# A nanobody against a Sphingomonas CcdB family protein

An aspartate in a loop, just ahead of a helix, was the most distinctive residue of this site on a CcdB family protein from Sphingomonas sp. The starting nanobody surrounded it with side chains from CDR1 and CDR3.

Target sequence: MAQFDAVKLRSGEFVVVLQSDLVDYLPTRLVAPLVPIDEAPSKVDRLNPIVTIDGRQYLIAVHLAATVPARQIGPTEMMLRDYDFMIKAALDILISGF

Starting nanobody: QVQLVESGGGLVQAGGSLRLSCAASGFTFSIDMVRWYRQAPGKEREWVAAILILVGLTYYADSVKGRFTISRDNAKNTVYLQMNSLKPEDTAVYYCNVVVVGRRKSSENYWGQGTQVTVSA

A model of the two together, with the target as the first chain:
């Protein structure tokens, strides 16, 4: 498991891992849902970036971030490390306002 | 054959401006985004700016916000970095990076050769 991996939880939810690799010894992981864009209720902005996974677009819903037990993390479906600046910018808006 | 060609680097006095170009060719997959990185001697490469090619949304590192502007010309497959109010600490080799639309498991990205920017006091 690595930071910014897109994974499925054992409960079936599709999420991106926000947890830094430097604290991967913790028994929990901070994650944000990946919502298919056809299920997204609002326009995409900097708070909710869009990524493409297997040809389908997903919104990263950072405002719905939650903690899950590390054992809930399934296999990596896609590594989103190339999008780290987008995801970090969204978290910055949520935490700091800019 | 995939090619990224940076240009526009050079020597400039502090407070001056430069415009970098990154021309992309030979891609068989859609380009998702273009990123600029820079690396000063003895330092790690750091991210500077990014643009999402389809929608035009832009992102900047805090150190360059308000001074640098990334833009695109999709007809020419070219991305620009307009650098204004340059400071000596902006001295670095600037690299263009292209990320193609994601495949299963990982994205692919490609690096240019770099262009030197030197800002004198």
């Amino acid at each position: 498991m690595a930071q910014f991996d897109a994974v499925k939880l054992r409960s079936g939810e599709f999420v991106v891992v926000l947890q830094s690799d430097l604290v991967d010894y913790l028994p929990t992981r901070l994650v944000a849902p990946l919502v298919p864009i056809d299920e997204a209720p609002s326009k995409v902005d900097r708070l909710n970036p869009i990524v493409t996974i297997d040809g389908r677009q997903y919104l990263i819903a950072v405002h719905l971030a939650a903690t899950v037990p590390a054992r809930q993390i399934g296999p990596t479906e896609m590594m989103l490390r190339d999008y780290d600046f987008m995801i970090k910018a969204a978290l910055d808006i949520l935490i700091s306002g800019f | 054959q995939v090619q990224l060609v940076e240009s526009g680097g050079g020597l400039v006095q502090a407070g001056g401006s430069l415009r970098l170009s990154c021309a992309a060719s030979g891609f068989t997959f859609s380009i998702d985004m273009v990123r600029w990185y820079r690396q000063a001697p003895g330092k790690e490469r750091e991210w500077v700016a990014a643009i999402l090619i389809l929608v035009g949304l832009t992102y900047y590192a805090d150190s360059v916000k308000g001074r640098f502007t990334i833009s695109r010309d999709n007809a020419k497959n070219t991305v620009y970095l307009q650098m204004n109010s340059l400071k000596p600490e902006d001295t670095a080799v600037y690299y263009c990076n292209v990320v193609v639309v994601g495949r299963r498991k990982s994205s692919e990205n490609y690096w240019g050769q770099g262009t030197q920017v030197t800002v004198s006091a």

Every structure and binding outcome here was predicted by computation, and nothing was measured. Numbering runs sequentially along each chain and follows no antibody scheme.

That aspartate, the target's Asp82, formed a salt bridge with the binder's Arg35 and hydrogen bonds with its Ser107 and Asn109. Nearby, the target's Phe85 lay against binder residues Met33, Trp47, Ala50 and Tyr59. A script chose the edits, applying each set to the best design so far, called the incumbent.

## The Phe85 helix and the Met79 strand

Design 1 combined M33Q, V34I and K105R, and scored far below the starting nanobody. The binder's Met33 had rested on target Asp82, Tyr83 and Phe85, while its Val34 made no steady contact and its Lys105 bonded backbone to backbone with target Met79. The variant could not be placed reliably, so the loss could not be traced to one edit.

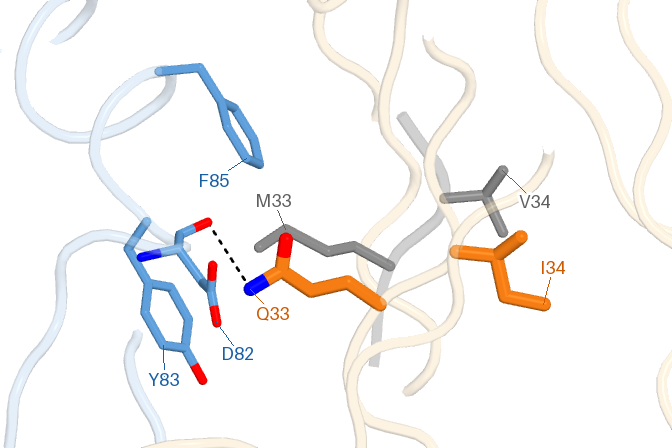
M33Q and V34I are shown with target Asp82, Tyr83 and Phe85, old side chains in gray, new ones in orange and target residues in blue. The close-ups each come from a single predicted structure, whose polar contacts are dashed; the text follows the consensus of the predictions, so the two can differ.

With L57W, Y59I and G102H, design 2 was less likely to bind, by the model. The binder's Leu57 and Gly102 had only grazed the target, but its Tyr59 in CDR2 covered the helical Phe85, Met86 and Ala89. Isoleucine may not span that surface as a ring does, although no dependable pose emerged to confirm this.

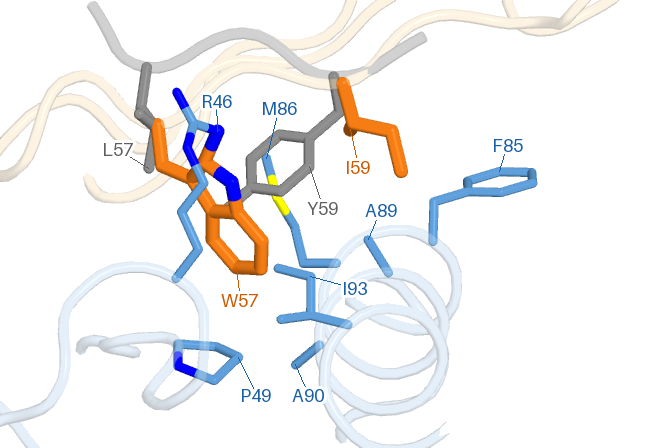
L57W and Y59I are shown with target residues including Arg46, Phe85, Met86 and Ala89.

Design 3, carrying T58E, R104H and S106E, scored about level with the incumbent and was not kept. Binder position 58 retained its hydrogen bond to target Arg46, as expected for a bond made through the backbone. In CDR3, His104 brushed target Met78 where arginine had brushed Glu77, and Glu106 settled against target Met79. These positions appeared tolerant, even of changes in charge.

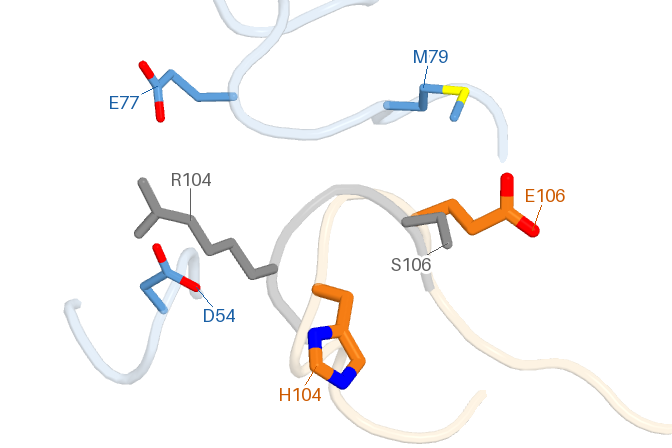
S106E and R104H appear with target Asp54, Glu77 and Met79.

For M33V, Y59I and K105Y in design 4, the predicted effect was strongly negative. The binder's Met33 and Tyr59 had both lain against target Phe85, and both became shorter, branched residues. Reduced coverage of that ring was a plausible cause, but the new pose was uncertain and K105Y could also have contributed.

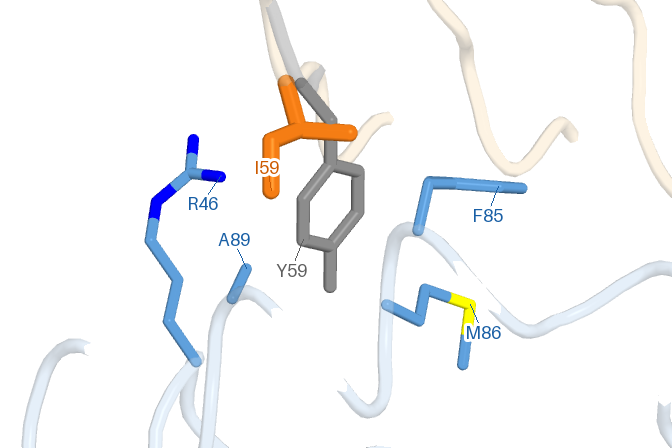
Y59I is laid onto the earlier design's pose beside target Arg46, Phe85, Met86 and Ala89.

## Around Asp82 and Thr52 of the target

Design 5 introduced R35Y, V99I and S106V, and fell far below the incumbent. The binder's Arg35 had paired with the charge of target Asp82, bonded to its backbone and leaned on Phe85. Binder Val99 also touched Asp82, whereas Ser106 was peripheral. Tyrosine cannot supply a salt bridge, which may explain why no convincing complex was found.

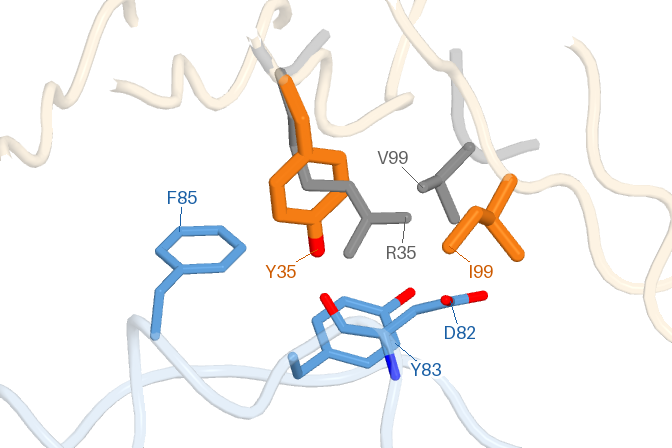
R35Y and V99I are overlaid on the earlier pose with target Asp82, Tyr83 and Phe85.

V99T, V101G and R103Y made design 6 much less likely to bind, by the model. In CDR3, Val99 had contacted target Asp82 and Val101 target Thr52, while Arg103 scarcely reached target Asp54. Glycine removes a side chain and frees the backbone, and threonine adds polarity, so the loop may have lost its fit. Its new placement was unresolved.

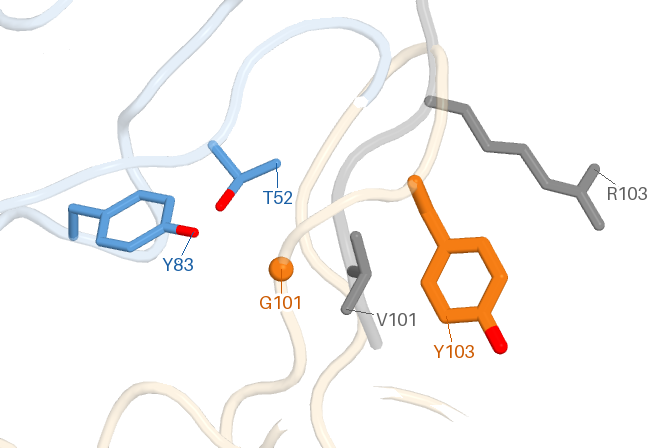
R103Y and V101G are shown with target Thr52 and Tyr83.

## The helix face and the CDR3 edge

Design 7 brought A50T, L52Y and V101I, with a large negative predicted effect. The binder's Ala50, Leu52 and Val101 had sat against target Phe85, Met86 and Thr52, respectively. Every replacement was larger, suggesting crowding, though without a trustworthy pose no particular clash could be identified.

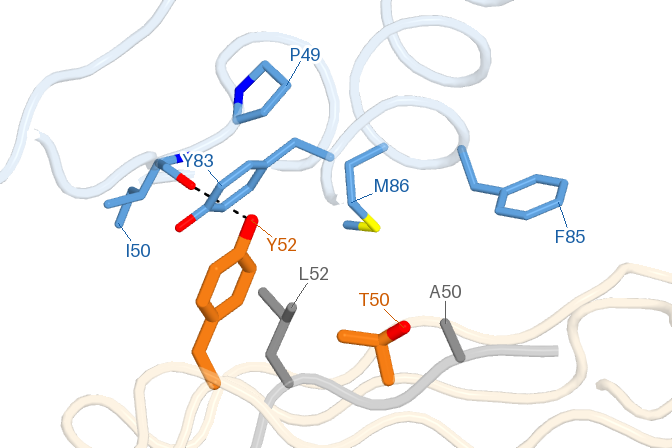
L52Y and A50T appear with target residues including Ile50, Tyr83, Phe85 and Met86.

Y59R and S107T put design 8 far below the incumbent. The first exchanged the binder's ring on the hydrophobic helix face for a flexible, charged chain. The second added a methyl group beside the hydroxyl that had bonded to target Asp82. Either could have disturbed the interface, and the model offered no firm arrangement to distinguish them.

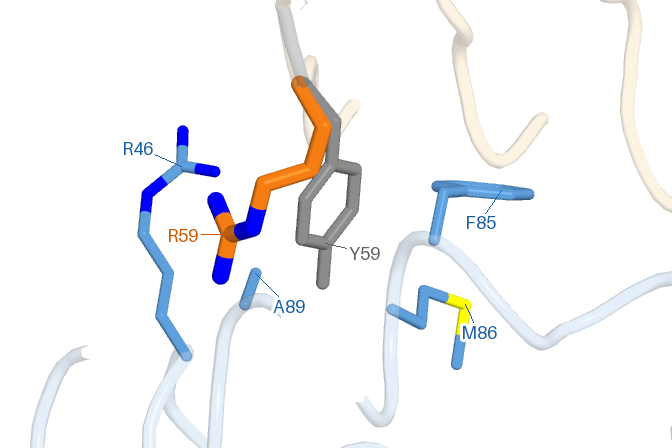
Y59R is laid onto the earlier pose with target Arg46, Phe85, Met86 and Ala89.

In design 9, A50M, R103A and K105H had a strongly negative predicted effect. The binder's Arg103 had made little contact and its Lys105 had bonded through the backbone, but Ala50 directly faced target Phe85. Methionine may have been too long for that space, an inference weakened by the accompanying edits and an unreliable pose.

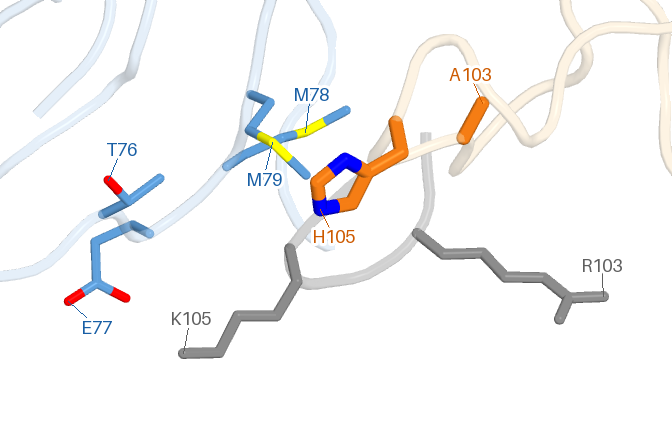
K105H and R103A are superimposed on the earlier pose beside target Thr76, Glu77, Met78 and Met79.

Design 10, with R35H, V101Y and K105W, was far less likely to bind, by the model. Histidine is shorter than arginine and mostly neutral, so it probably could not preserve the salt bridge to target Asp82. Large rings also replaced the CDR3 side chains near target Thr52 and Met79. The resulting contacts could not be established.

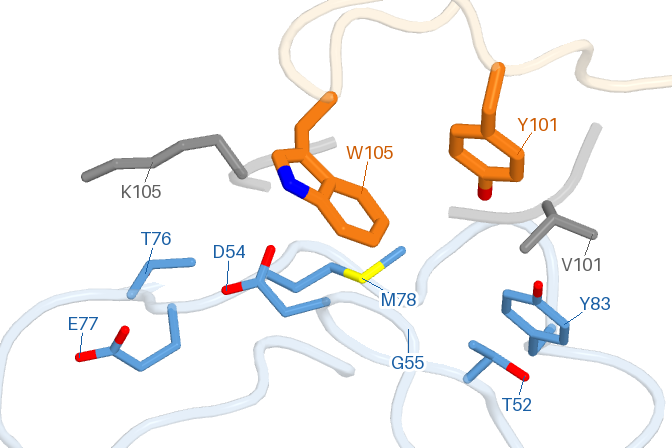
K105W and V101Y are laid onto the earlier pose with target residues including Thr52, Asp54, Glu77 and Met78.

Design 11 carried L54V, R104G and K105R, and scored above the incumbent, so all three edits were carried forward. Binder position 54 still had no steady contact, Gly104 only skimmed target Glu77 and Met78, and Arg105 kept the backbone bond to target Met79. Glycine may have eased the turn of CDR3, but the contacts did not explain the gain.

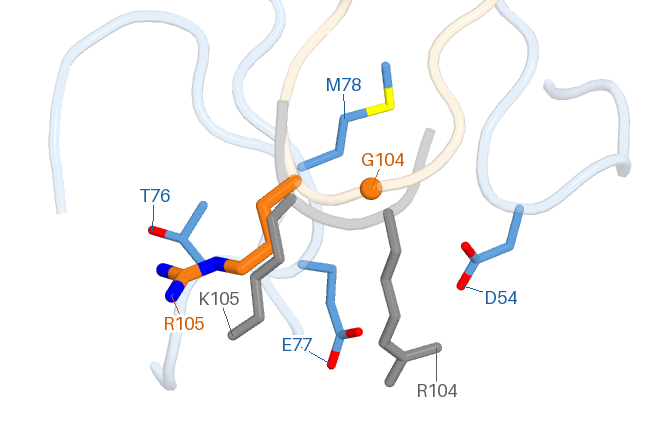
K105R and R104G are shown with target Asp54, Thr76, Glu77 and Met78.

## CDR1, CDR2 and the target's Val44 loop

The predicted effect of M33Q and L57M in design 12 was negative. The binder's Gln33 gained a hydrogen bond to the backbone of target Asp82 and stayed on Phe85, but lost methionine's packing against Asp82 and Tyr83. Binder residue 57 shifted from target Val44 and Asp45 to Asp45 and Arg46, and binder Val99 gained contact with Asp82. The new bond apparently did not offset the other changes.

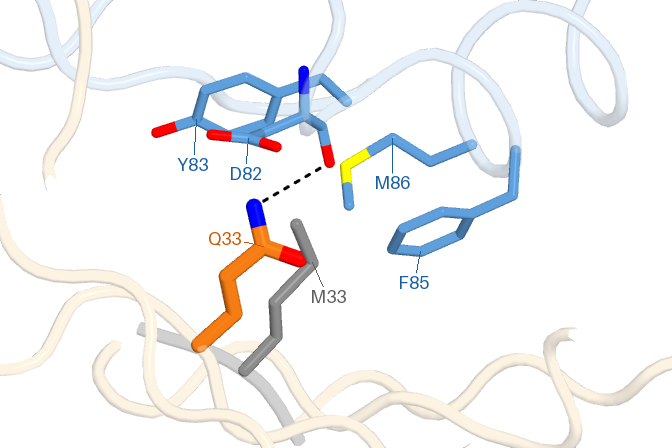
M33Q appears with target Asp82, Tyr83, Phe85 and Met86.

With L52I and V55T, design 13 was more likely to bind, by the model, and became the incumbent. The binder's Ile52 reached both Phe85 and Met86 of the target, where leucine had met only Met86. Its Thr55 eased away from target Val44, and its Leu57 traded target Asp45 for Arg46. Branching nearer the backbone may have suited the helix face without adding bulk, although neither edit was tested alone.

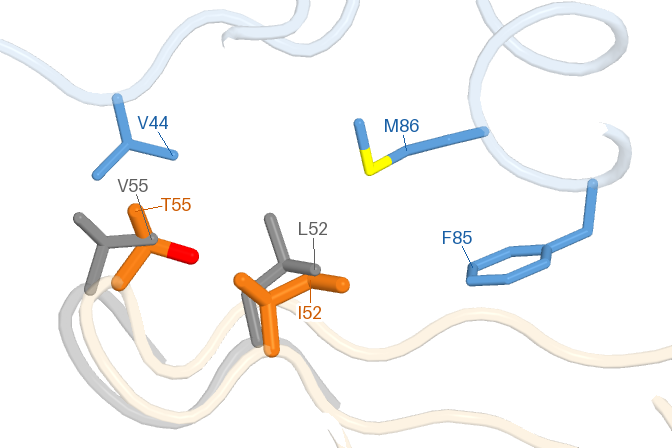
L52I and V55T are shown with target Val44, Phe85 and Met86.

Design 14 paired M33L with R35Y and scored far below the new incumbent. Both original CDR1 residues had engaged target Asp82 and Phe85, and the variant found no reliable placement. Every design that replaced the binder's Arg35 had now lost heavily, pointing to the salt bridge, though always in company with other edits.

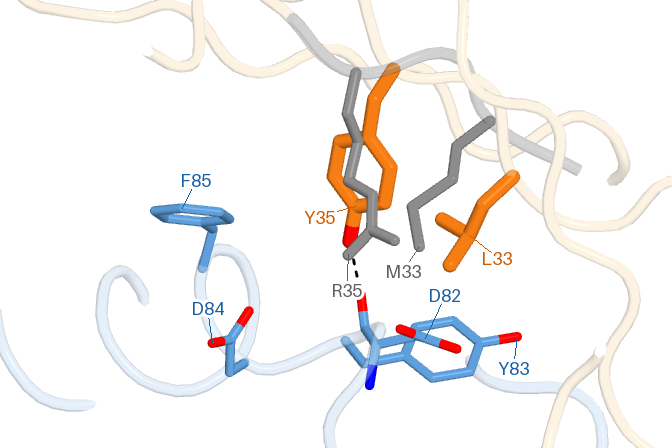
M33L and R35Y appear with target Asp82, Tyr83, Asp84 and Phe85.

D32L, A50V and R105N gave design 15 a large negative predicted effect. Leucine could not reproduce a side-chain hydrogen bond from binder Asp32 to target Tyr83, and valine again enlarged the binder residue facing Phe85. Asparagine could in principle have kept the backbone bond to target Met79, but the pose was too uncertain to tell.

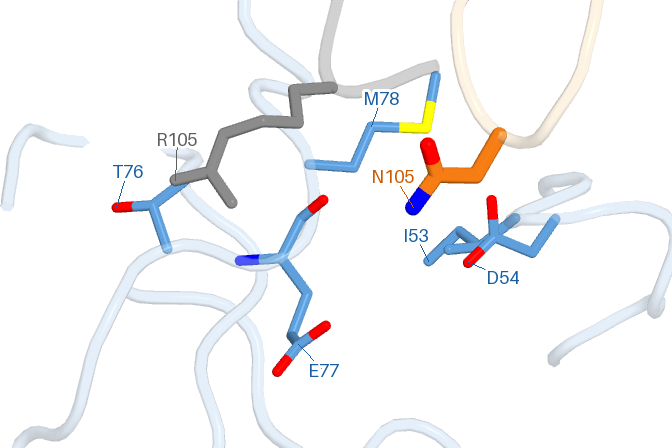
R105N is overlaid on the earlier pose with target residues including Asp54, Glu77 and Met78.

## The surface beside Tyr83 and the periphery

Design 16 combined F29E, M33Q and S107Y. The predicted effect was positive, and it replaced the incumbent. The binder's Tyr107 gave up serine's bond to target Asp82, but lay against Met78, Leu80, Asp82 and Tyr83 and bonded to the backbone of target Thr52. Binder Gln33 bonded to the Asp82 backbone while touching Tyr83 and Phe85, and Glu29, like the phenylalanine before it, made no steady contact.

Elsewhere, the binder's Ile52, Thr55 and Val99 gained contacts with target Tyr83, Ile50 and Asp82, respectively. Tyrosine, offering a ring to a largely hydrophobic patch and a hydroxyl to its edge, seemed the likeliest contributor, but its share was not isolated.

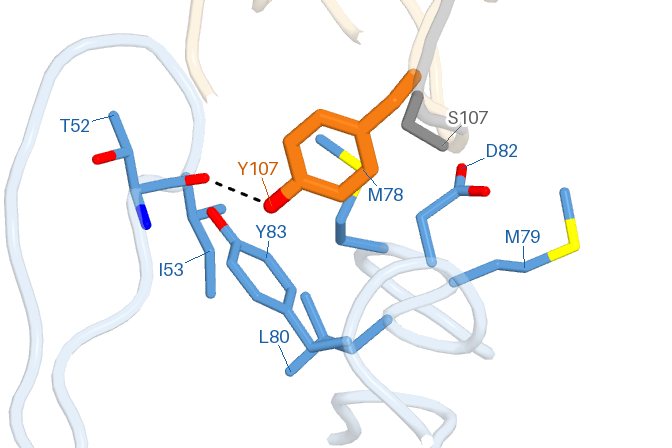
S107Y is shown with target residues including Thr52, Met78, Leu80, Asp82 and Tyr83.

S30P and L57M left design 17 far below the incumbent. The binder's Met57 touched target Val44 and Arg46 just as leucine had, and position 30 remained without a steady contact, but its Gln33 lost touch with target Tyr83. Proline may have distorted CDR1, and L57M had appeared in a losing design before. The small change in contacts did not account for so large a drop.

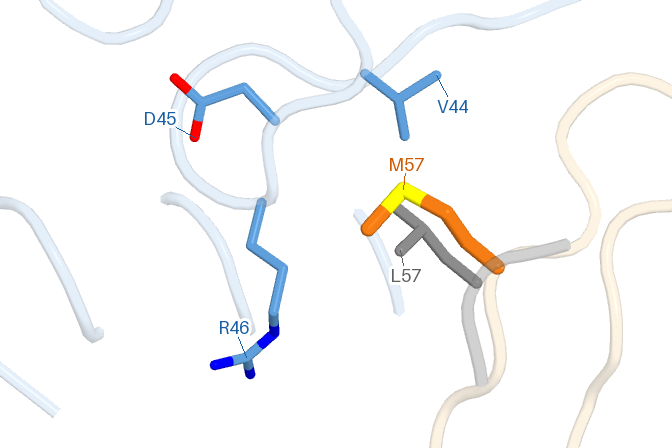
L57M appears with target Val44, Asp45 and Arg46.

Design 18 made the edits V34I and V100L, with an essentially neutral predicted effect, and the incumbent stayed. Neither binder position held a steady contact before or after, consistent with modest hydrophobic enlargements being tolerated away from the interface.

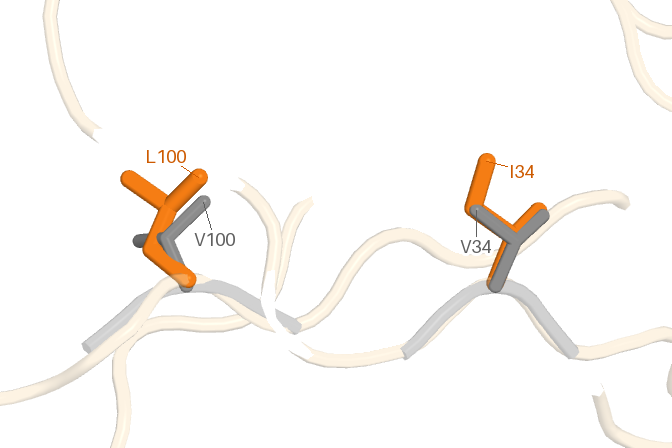
V34I and V100L are shown with no target residue close enough to be drawn.

With T58S and Y107L, design 19 was less likely to bind, by the model. The binder's Ser58 preserved the backbone bond to target Arg46. Its Leu107 still met target Met78 and Tyr83, but lost Leu80, Asp82 and the bond to Thr52. Binder Ser106 gained contact with target Met79, while binder Gln33 and Ile52 parted from Tyr83, and binder Thr55 from target Ile50. Hydrophobicity alone apparently could not replace tyrosine's reach and hydroxyl.

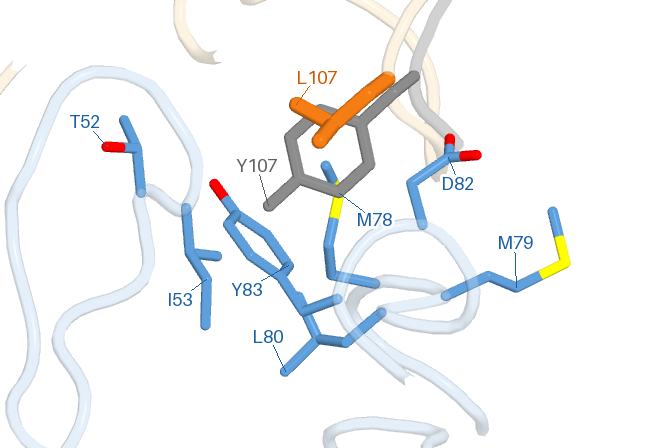
Y107L is shown with target residues including Thr52, Met78, Leu80, Asp82 and Tyr83.

## The interface as a whole

Design 16 was the best overall, scoring far above the start with a confidently predicted interface. It carried F29E, M33Q, L52I, L54V, V55T, R104G, K105R and S107Y.

Final nanobody: QVQLVESGGGLVQAGGSLRLSCAASGFTESIDQVRWYRQAPGKEREWVAAIIIVTGLTYYADSVKGRFTISRDNAKNTVYLQMNSLKPEDTAVYYCNVVVVGRGRSYENYWGQGTQVTVSA

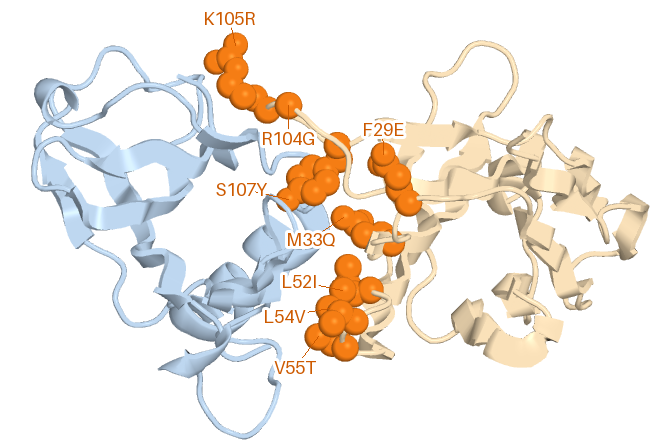
The final complex is shown with the target in pale blue, the binder in pale orange and side chains that differ from the start as orange spheres.

The predictions favored a binder that met target Asp82 with a positive charge and hydrogen bonds, from Arg35 supported by Asn109. Against the target's Phe85 and Met86, they favored aromatic residues at binder positions 47 and 59, a small alanine at 50 and a compact isoleucine at 52. Around target Tyr83, the preferred binder kept Asp32 and placed tyrosine at 107, while glutamine at 33 succeeded in only one combination.

Binder positions 58 and 105 bonded through their backbones and accepted more than one side chain. Designs fared worse when they replaced the binder's Arg35, Leu57 or Tyr59, enlarged Ala50, altered Val99 or Val101, or put proline at 30. Because these edits always came with others, each was a change to avoid provisionally, with its individual cost unknown.